# Fitting a minibinder to the helices of an ESAT-6-like protein

The surface this binder covers on its target, an ESAT-6-like protein, is long and almost entirely helical. Leucines, valines and a few aromatic rings run along it, bordered by charged side chains. The 84-residue minibinder lays two helices and their connecting loop against it. Every structure and binding outcome here comes from prediction, with nothing measured.

Target sequence: MSGPDEHIAVRFSALRELAGELEDILKQLNDRLDALYTRTEKVVLTWDGEARHAFVAELDRWDRDMQDLQTRQAWLHEVVTTGHANYAAAHQAVLRGWGAA

Starting binder: DDDDDDDDDDDDIDEEDIDDERSAIIPVLATVFPLAGKLGAIIDTFPEKSKDGDGGLDEDDVRDLIEALREVEEEIEDLEDLLD

Here is the predicted structure of the unmutated complex.
């Protein structure tokens, strides 16, 4: 039951769990950042004068940073998905090569 | 009354008028504003080379990323409490 093997199977299972965990934390962060943005915007928009102007500029920067974050998250999802698929293929190749050595 | 050195004047009005609520919230906002950029920077530390070896993904790199992201989530929870 443990061919050469079990390391690859263990890494495949761990990586699948880690990929899921990563996706979950990214979703939670996105939801929380959206909520923080909305609450912060409501506060800043009750201000006026120079304070409002300065903090609206920070909100605009924050909105751009969130868009950049989404692009990075999409890249990260693809990297993790590709790495997971590579381990799955290696795991299948080891199982099929069982006994070939 | 006998305080200190309020020897100059234009500040009294600023503090009374604008700052009771803003003095408490502005530092929180200064911590909140960079969070999305901080998250992006954390993701940027994840190496494209984690595929290197042979294109394989390094589990330790993924765990390190998850831990860094969870630390930011905890900061966000604290900040949400302060904004209430």
């Amino acid at each position: 039951m443990s061919g050469p093997d079990e390391h690859i199977a263990v890494r495949f299972s761990a990586l699948r769990e880690l990929a899921g965990e990563l996706e979950d934390i990214l979703k939670q962060l996105n939801d929380r950042l959206d909520a923080l943005y909305t609450r912060t915007e409501k506060v800043v928009l009750t201000w006026d004068g120079e304070a409002r102007h300065a903090f609206v500029a920070e909100l605009d920067r924050w909105d751009r940073d969130m868009q950049d974050l989404q692009t990075r998250q999409a890249w990260l999802h693809e990297v993790v998905t590709t790495g997971h698929a590579n381990y799955a293929a290696a795991h299948q190749a080891v199982l099929r090569g069982w006994g070939a050595a | 009354d006998d305080d200190d050195d309020d020897d100059d004047d234009d500040d009294d009005i600023d503090e009374e008028d604008i700052d009771d609520e803003r003095s408490a919230i502005i530092p929180v906002l200064a911590t909140v504003f960079p969070l999305a950029g901080k998250l992006g920077a954390i993701i940027d530390t994840f190496p494209e080379k984690s595929k290197d070896g042979d294109g394989g993904l390094d589990e330790d790199d993924v765990r390190d990323l998850i831990e860094a992201l969870r630390e930011v989530e905890e900061e966000i929870e604290d900040l949400e409490d302060l904004l209430d």

All mutations are in the binder. Each mutant is built on the best design so far, the incumbent, and compared with it.

## The ends of the site

R22D/S50Q/E77R leaves predicted affinity about where it was. In helix 1, the binder's Arg22 rests against target Trp47, and aspartate keeps that contact while adding a hydrogen bond. Position 50, in the loop, has no steady partner either way. In helix 2, Arg77 replaces a salt bridge to target Arg32 with an encounter between like charges. Gains and losses may cancel, or each may matter little. The starting design stays.

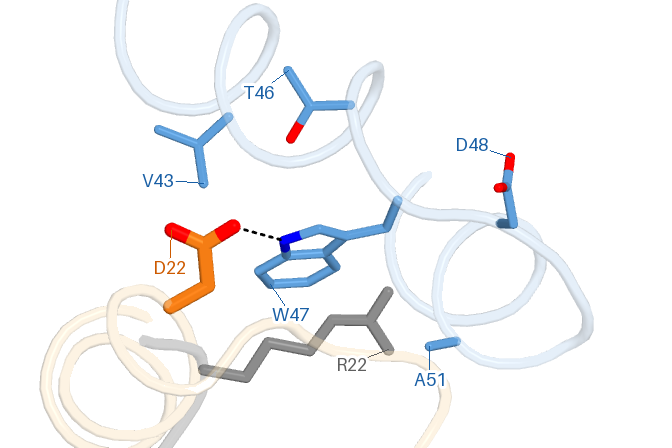
R22D beside target Thr46, Trp47 and Asp48, with the old side chain gray, the new one orange and the target's residues blue. Here and below, any dashes link polar atoms that lie close in one sampled model; the text counts only contacts that most of the models share.

With L57V, predicted affinity again holds level. The binder's loop residue Leu57 touches target Leu15, Val79, Val80 and Gly83. The shorter valine keeps Leu15 and Val79, gives up the rest and makes a backbone hydrogen bond with target Arg11. A smaller nonpolar residue seems sufficient here, but it is not adopted.

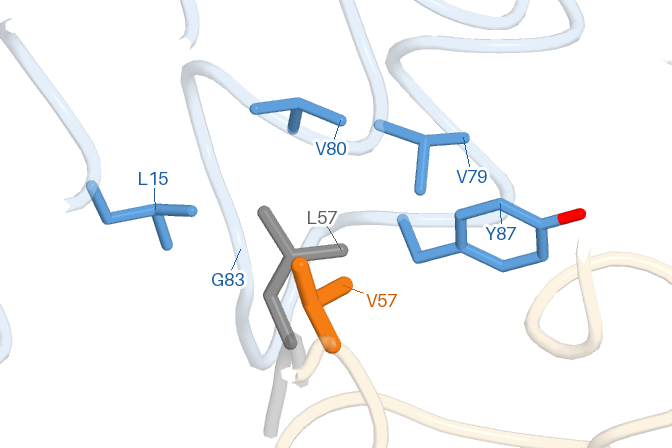
L57V among target Leu15, Val79, Val80 and Gly83.

## The middle of the site and helix 2

A36L raises predicted affinity. The binder's Ala36, in helix 1, lies against target Asp65 and Met66, whereas leucine reaches target Leu33, Trp62 and Leu69. Nearby packing shifts too: binder Ile25 picks up target Thr40 and Phe55, while binder Phe33 leaves Phe55 and Glu58. The likely explanation is that a longer nonpolar side chain fills hydrophobic space that a methyl group leaves open. This mutant becomes the incumbent.

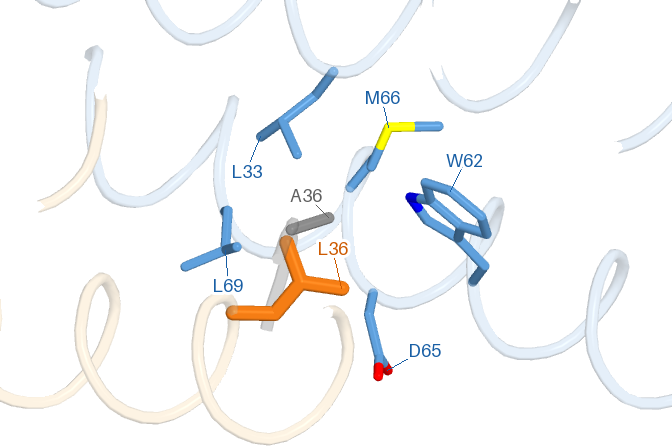
A36L with target Leu33, Trp62, Asp65, Met66 and Leu69.

Predicted affinity rises with E21Q/E59P/E74G. At binder position 21, glutamine keeps the glutamate's packing on target Val43 and Trp47 and its hydrogen bond to Trp47. Position 74 stays out of steady contact. The clearest change comes at the start of helix 2, where Glu59 touched target Leu18 and Pro59 now sits on target Ala14 and Leu15. Proline suits a helix's first turn, and its ring suits nonpolar neighbors. However, every mutation here also removes a negative charge from a very acidic binder, so the credit cannot be assigned. All three are carried forward in the new incumbent.

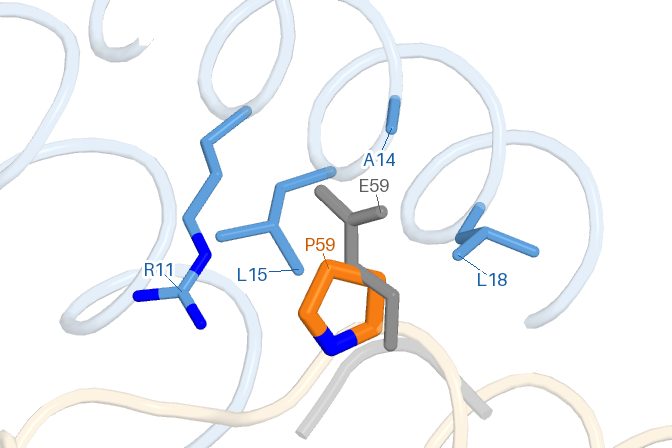
E59P near target Arg11, Ala14, Leu15 and Leu18.

E73S makes no real difference to predicted affinity. The binder's Glu73, in helix 2, lies along target Ile25 and Leu29 and forms a salt bridge with Arg32. Serine keeps the Leu29 contact and hydrogen-bonds to target Gln28 and Arg32. Binder Glu80 also loses its bridge to Arg32. Neutral hydrogen bonds can apparently stand in for some charge pairing here, and the incumbent keeps its glutamate.

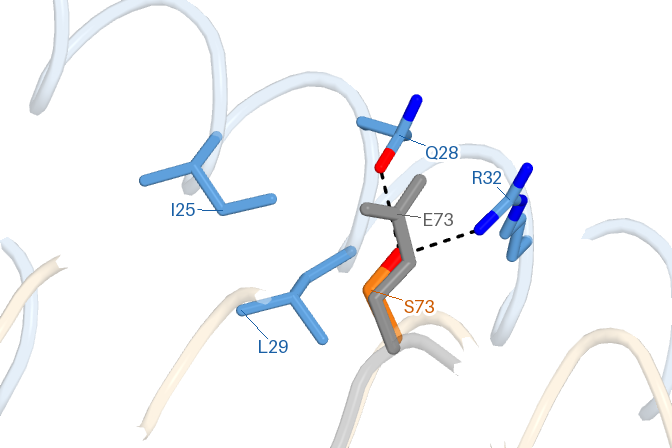
E73S facing target Ile25, Gln28, Leu29 and Arg32.

For F33R/L36I/E73S, predicted affinity is essentially unchanged. The binder's Phe33, in helix 1, packs against target Arg61 and Trp62. Arginine preserves both contacts and adds salt bridges to target Glu58 and Asp65, although it brings its charge close to Arg61. Binder Ile36 touches target Leu33, Trp62, Asp65, Met66 and Leu69, where the incumbent's leucine now touches just Leu33, and Ser73 bonds as before. The richer set of contacts earns no promotion.

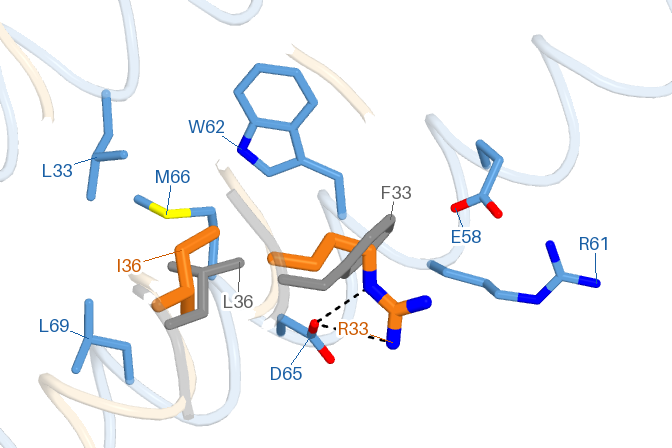
L36I and F33R with target Leu33, Glu58, Arg61, Trp62 and Asp65.

L36I/G40K/E73S also matches the incumbent in predicted affinity and is set aside. This time binder Ile36 contacts target Asp65 instead of Leu33, so its placement seems to depend on its neighbors. The binder's Gly40, in helix 1, only grazes the target, while lysine reaches out to pair with target Asp65 and Asp68, near the like-charged Arg72. Binder Ser73 again trades a salt bridge for hydrogen bonds to target Gln28 and Arg32.

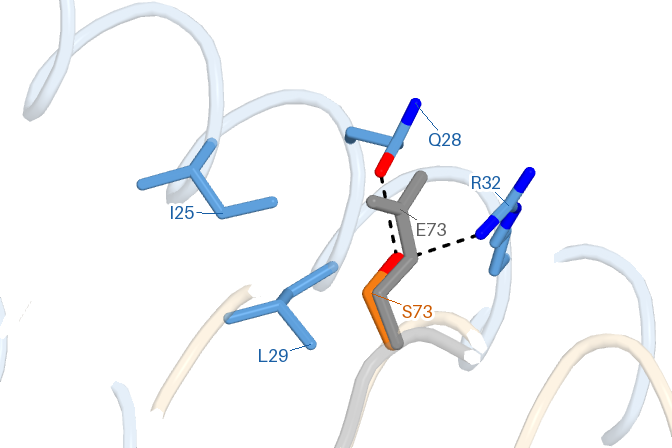
E73S with target Gln28, Leu29 and Arg32.

## Along helix 1

Predicted affinity stays flat with I25L/I43Y/F46I. Binder Leu25 keeps the isoleucine's partners, target Thr40, Val43, Trp47 and Phe55. Tyr43 retains target Arg72 and Leu76, leaves Trp75, and reaches Leu26, Leu69 and Gln73, hydrogen-bonding to the last. In the binder's loop, replacing Phe46 with isoleucine keeps target Leu76 but loses Val79 and Val80. One side chain's growth may offset the other's shrinkage, and none of these mutations is kept.

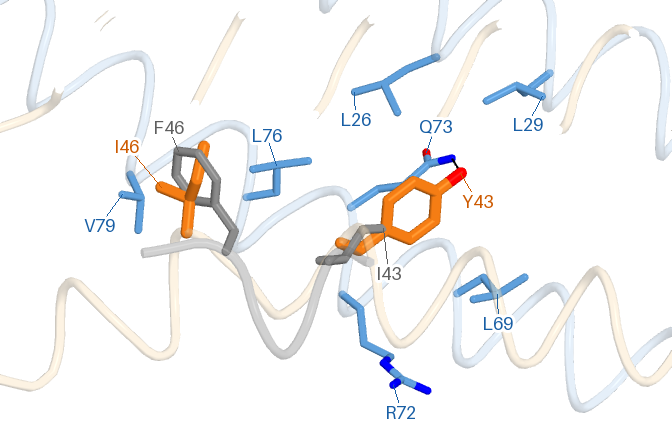
I43Y and F46I with target Leu26, Leu69, Arg72, Gln73, Leu76 and Val79.

L29H lowers predicted affinity. The binder's Leu29 packs against target Phe55, Glu58 and Trp62. Histidine keeps Phe55 and gains a hydrogen bond to Glu58, but loses Trp62, and binder Ile26 slips off Phe55. A polar ring probably fits between these aromatic residues less well than leucine does, and the new bond seems not to repay the cost of shedding water. Leucine stays.

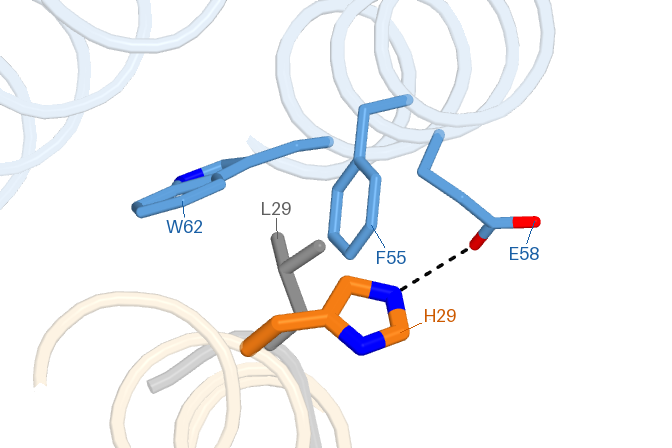
L29H against target Phe55, Glu58 and Trp62.

G40K alone neither raises nor lowers predicted affinity appreciably. Where the binder's glycine brushes target Leu69 and Arg72, lysine again forms salt bridges with Asp65 and Asp68 while sitting close to Arg72. Exposed ion pairs compete with water, and the neighboring positive charge may cancel whatever benefit remains. The incumbent keeps glycine.

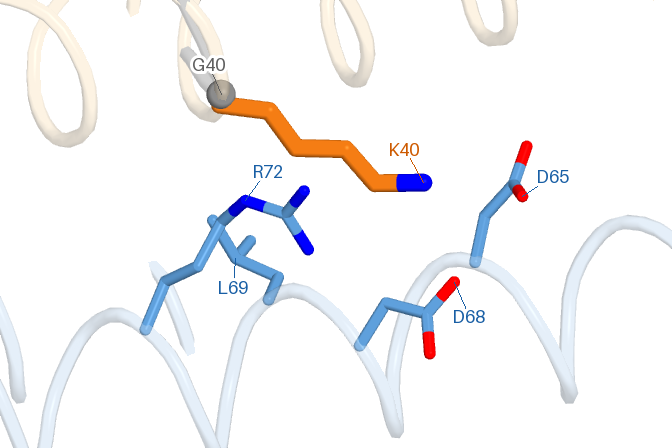
G40K beside target Asp65, Asp68, Leu69 and Arg72.

## Helix 2 and the connecting loop

I66V has little effect on predicted affinity. In helix 2, the binder's Ile66 covers target Leu18, Glu21 and Leu22. Valine, a carbon shorter, lets go of Leu18. Binder Val62 and Arg63 also rest on that leucine, which may be why the loss is tolerated. Isoleucine remains.

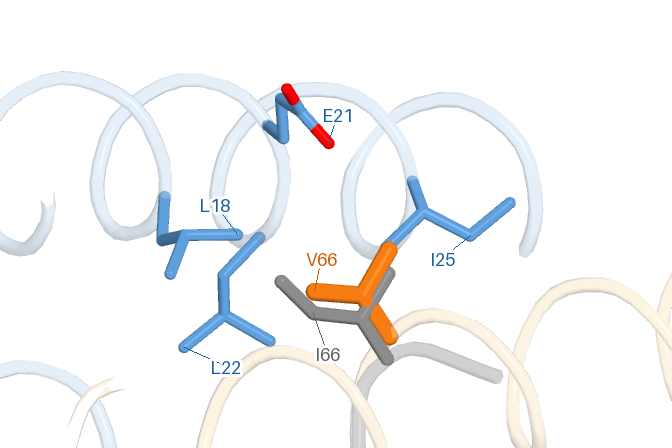
I66V over target Leu18, Glu21, Leu22 and Ile25.

Predicted affinity falls with L57Y/V72Y/E80W. Binder Tyr57 contacts target Val79 in place of the leucine's Leu15, Val80 and Gly83. In helix 2, position 72 scarcely reaches target Leu29 as either valine or tyrosine. Trp80 gives up the glutamate's salt bridge with target Arg32 and lies on Ala35, Leu36 and Arg39. With three bulky rings arriving together, this mutant cannot show which does the harm, and it is dropped.

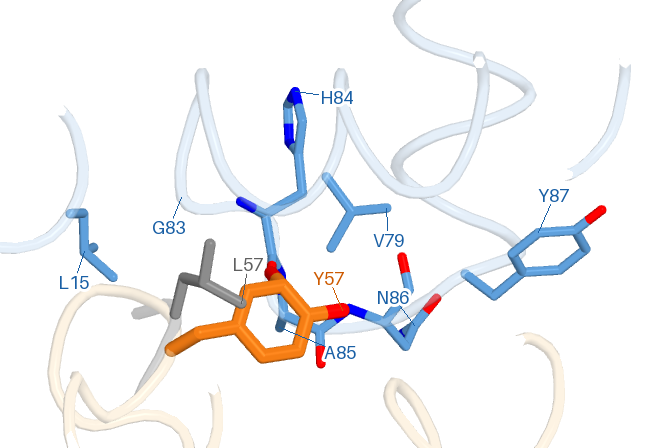
L57Y near target Leu15, Val79, Gly83 and Tyr87.

P59N brings predicted affinity down. The binder's Pro59 sits on target Ala14 and Leu15, while asparagine shifts to Leu15 and Leu18 without finding a hydrogen bond. Farther off, binder Leu39 loses target Leu29 and binder Ile43 loses target Trp75. A flexible, polar residue seems a poorer match for this nonpolar spot than a rigid ring. Proline stays, and the result fits the idea that it helped in E21Q/E59P/E74G, though it does not prove it.

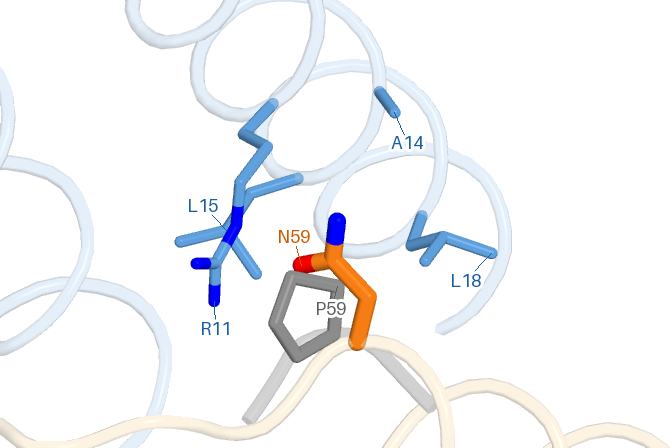
P59N with target Arg11, Ala14, Leu15 and Leu18.

Under V62L, predicted affinity holds steady. The binder's Val62, in helix 2, touches target Leu18, and leucine extends to target Val80 as well. Meanwhile binder Leu65 comes away from target Leu22. The extra bulk appears to redistribute the packing without improving it, so valine is retained.

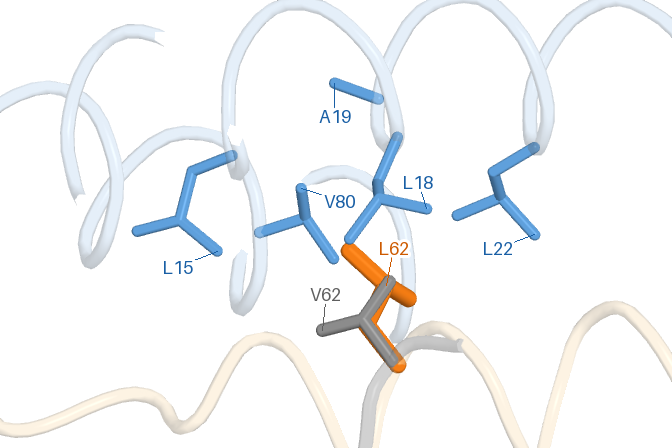
V62L among target Leu15, Leu18, Leu22 and Val80.

On its own, E80W reduces predicted affinity. Near the end of helix 2, the binder's Glu80 pairs with target Arg32, and tryptophan exchanges that for packing on target Ala35 and Leu36. The lost salt bridge is probably not the whole explanation, since it also vanished in E73S without penalty. A large, uncharged ring may simply suit this arginine-lined edge poorly. The mutation is rejected, and it could account for the fall with L57Y/V72Y/E80W.

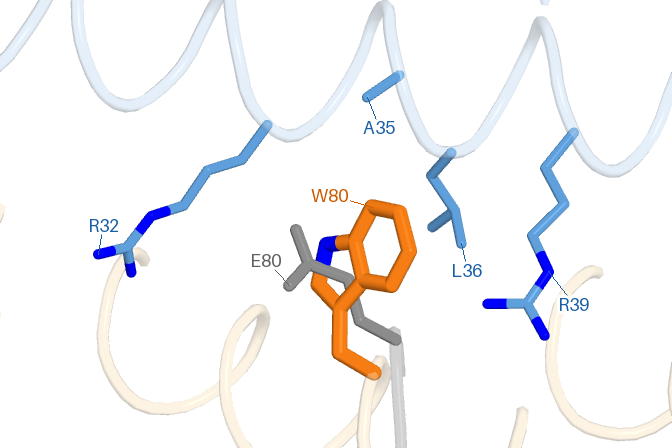
E80W beside target Arg32, Ala35, Leu36 and Arg39.

## Helix 1 and its flanking loops

Predicted affinity barely moves with F33R. Like the binder's phenylalanine, arginine packs on target Arg61 and Trp62. It adds a salt bridge to target Glu58, along with a likely repulsion from Arg61. Arginine's long stem can evidently replace the ring here, which suggests a position partly open to water. The incumbent is unchanged.

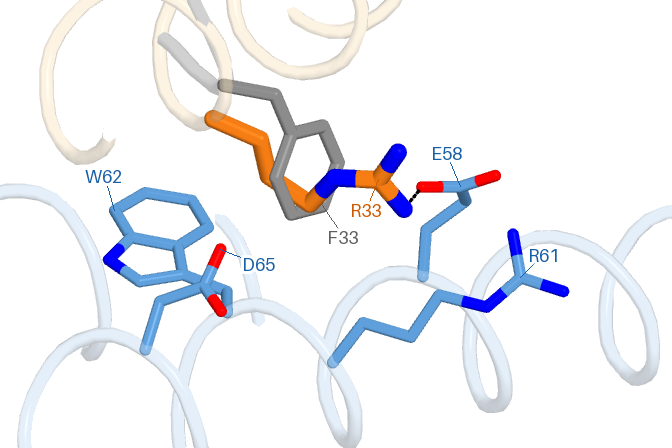
F33R with target Glu58, Arg61, Trp62 and Asp65.

G40M/L57F/I66N comes out level in predicted affinity. Binder Met40 stretches across target Asp65, Asp68, Leu69 and Arg72, which glycine hardly reached. Phe57 keeps the leucine's partners and adds target Val79. Asn66 hydrogen-bonds to the backbone of target Leu18 and packs on Leu22 and Ile25, leaving Glu21. Added packing may balance a more polar position 66, or all three sites may be permissive. None is carried forward.

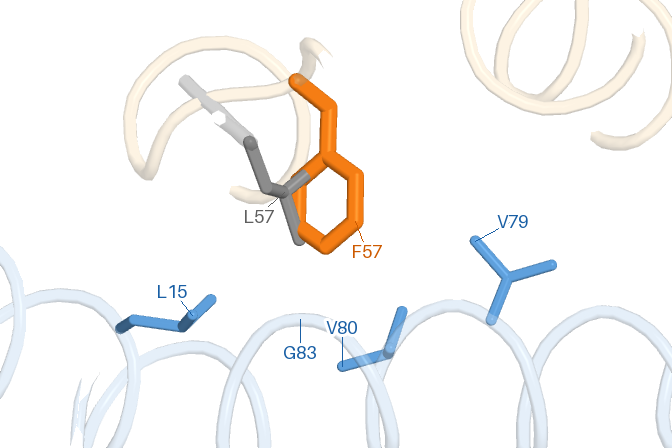
L57F among target Leu15, Val79, Val80 and Gly83.

With I13E/F33R/L36I, predicted affinity falls sharply, and the binder can no longer be placed on the target with confidence. In the incumbent, Ile13 lies in the loop before helix 1 and only skims target Trp47 and Asp48, while Phe33 and Leu36 pack on target Arg61, Trp62 and Leu33. F33R and L36I were tolerated together alongside E73S, so suspicion falls on I13E, which may put a negative charge near Asp48. That mutation is never tested alone, however, and there are no reliable new contacts to explain the drop. The mutant is discarded.

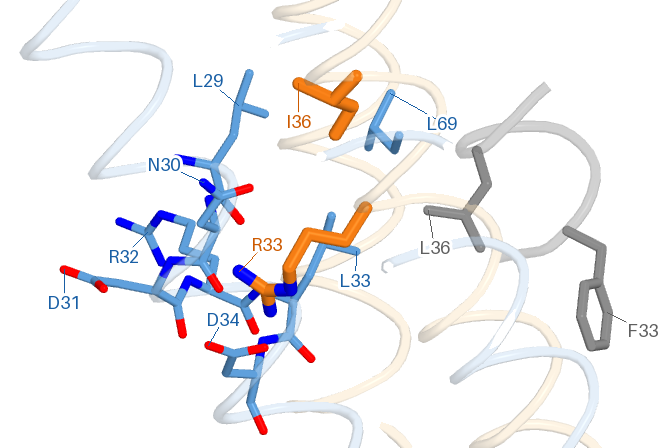
L36I and F33R, with the mutant laid onto the incumbent's pose, near target Leu29, Arg32, Leu33 and Leu69.

## What the target wants

The best design carries E21Q/A36L/E59P/E74G. Its predicted affinity is far above that of the starting design, and its interface is modelled with confidence.

Final binder: DDDDDDDDDDDDIDEEDIDDQRSAIIPVLATVFPLLGKLGAIIDTFPEKSKDGDGGLDPDDVRDLIEALREVEGEIEDLEDLLD

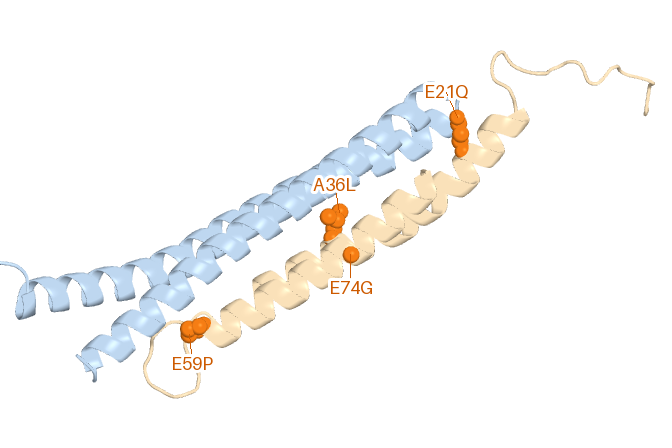
The final complex, with the target pale blue, the binder pale orange and the side chains that differ from the start as orange spheres.

The predictions favor a long nonpolar face. In helix 1, binder Ile25, Ile26, Val28, Leu29 and Val32 cover the region around target Trp47, Phe55 and Trp62, and position 29 does better as leucine than as histidine. Position 36 prefers leucine to alanine, the only gain traced to a single mutation, and isoleucine can serve in some combinations. Binder Leu39, Ile43, Phe46 and Leu57 continue the face toward target Leu69, Leu76 and Val80. Helix 2 does well starting with Pro59 on target Ala14 and Leu15, then laying Val62, Leu65, Ile66 and Leu69 along target Leu18, Leu22, Ile25 and Leu29.

At the borders, acidic binder residues meet target arginines: Asp44 pairs with Arg72, Glu73, Glu77 and Glu80 with Arg32, and Asp84 with Arg39. Some of these pairs are dispensable, and new salt bridges from positions 33 and 40 bring no predicted gain. Binder positions 57, 62 and 66 accept modest changes in size.

The predictions argue against histidine at binder position 29, asparagine at 59, tryptophan at 80 and the combination I13E/F33R/L36I. On this surface they reward nonpolar side chains that fit the available space, while extra contacts or hydrogen bonds alone are a poor guide.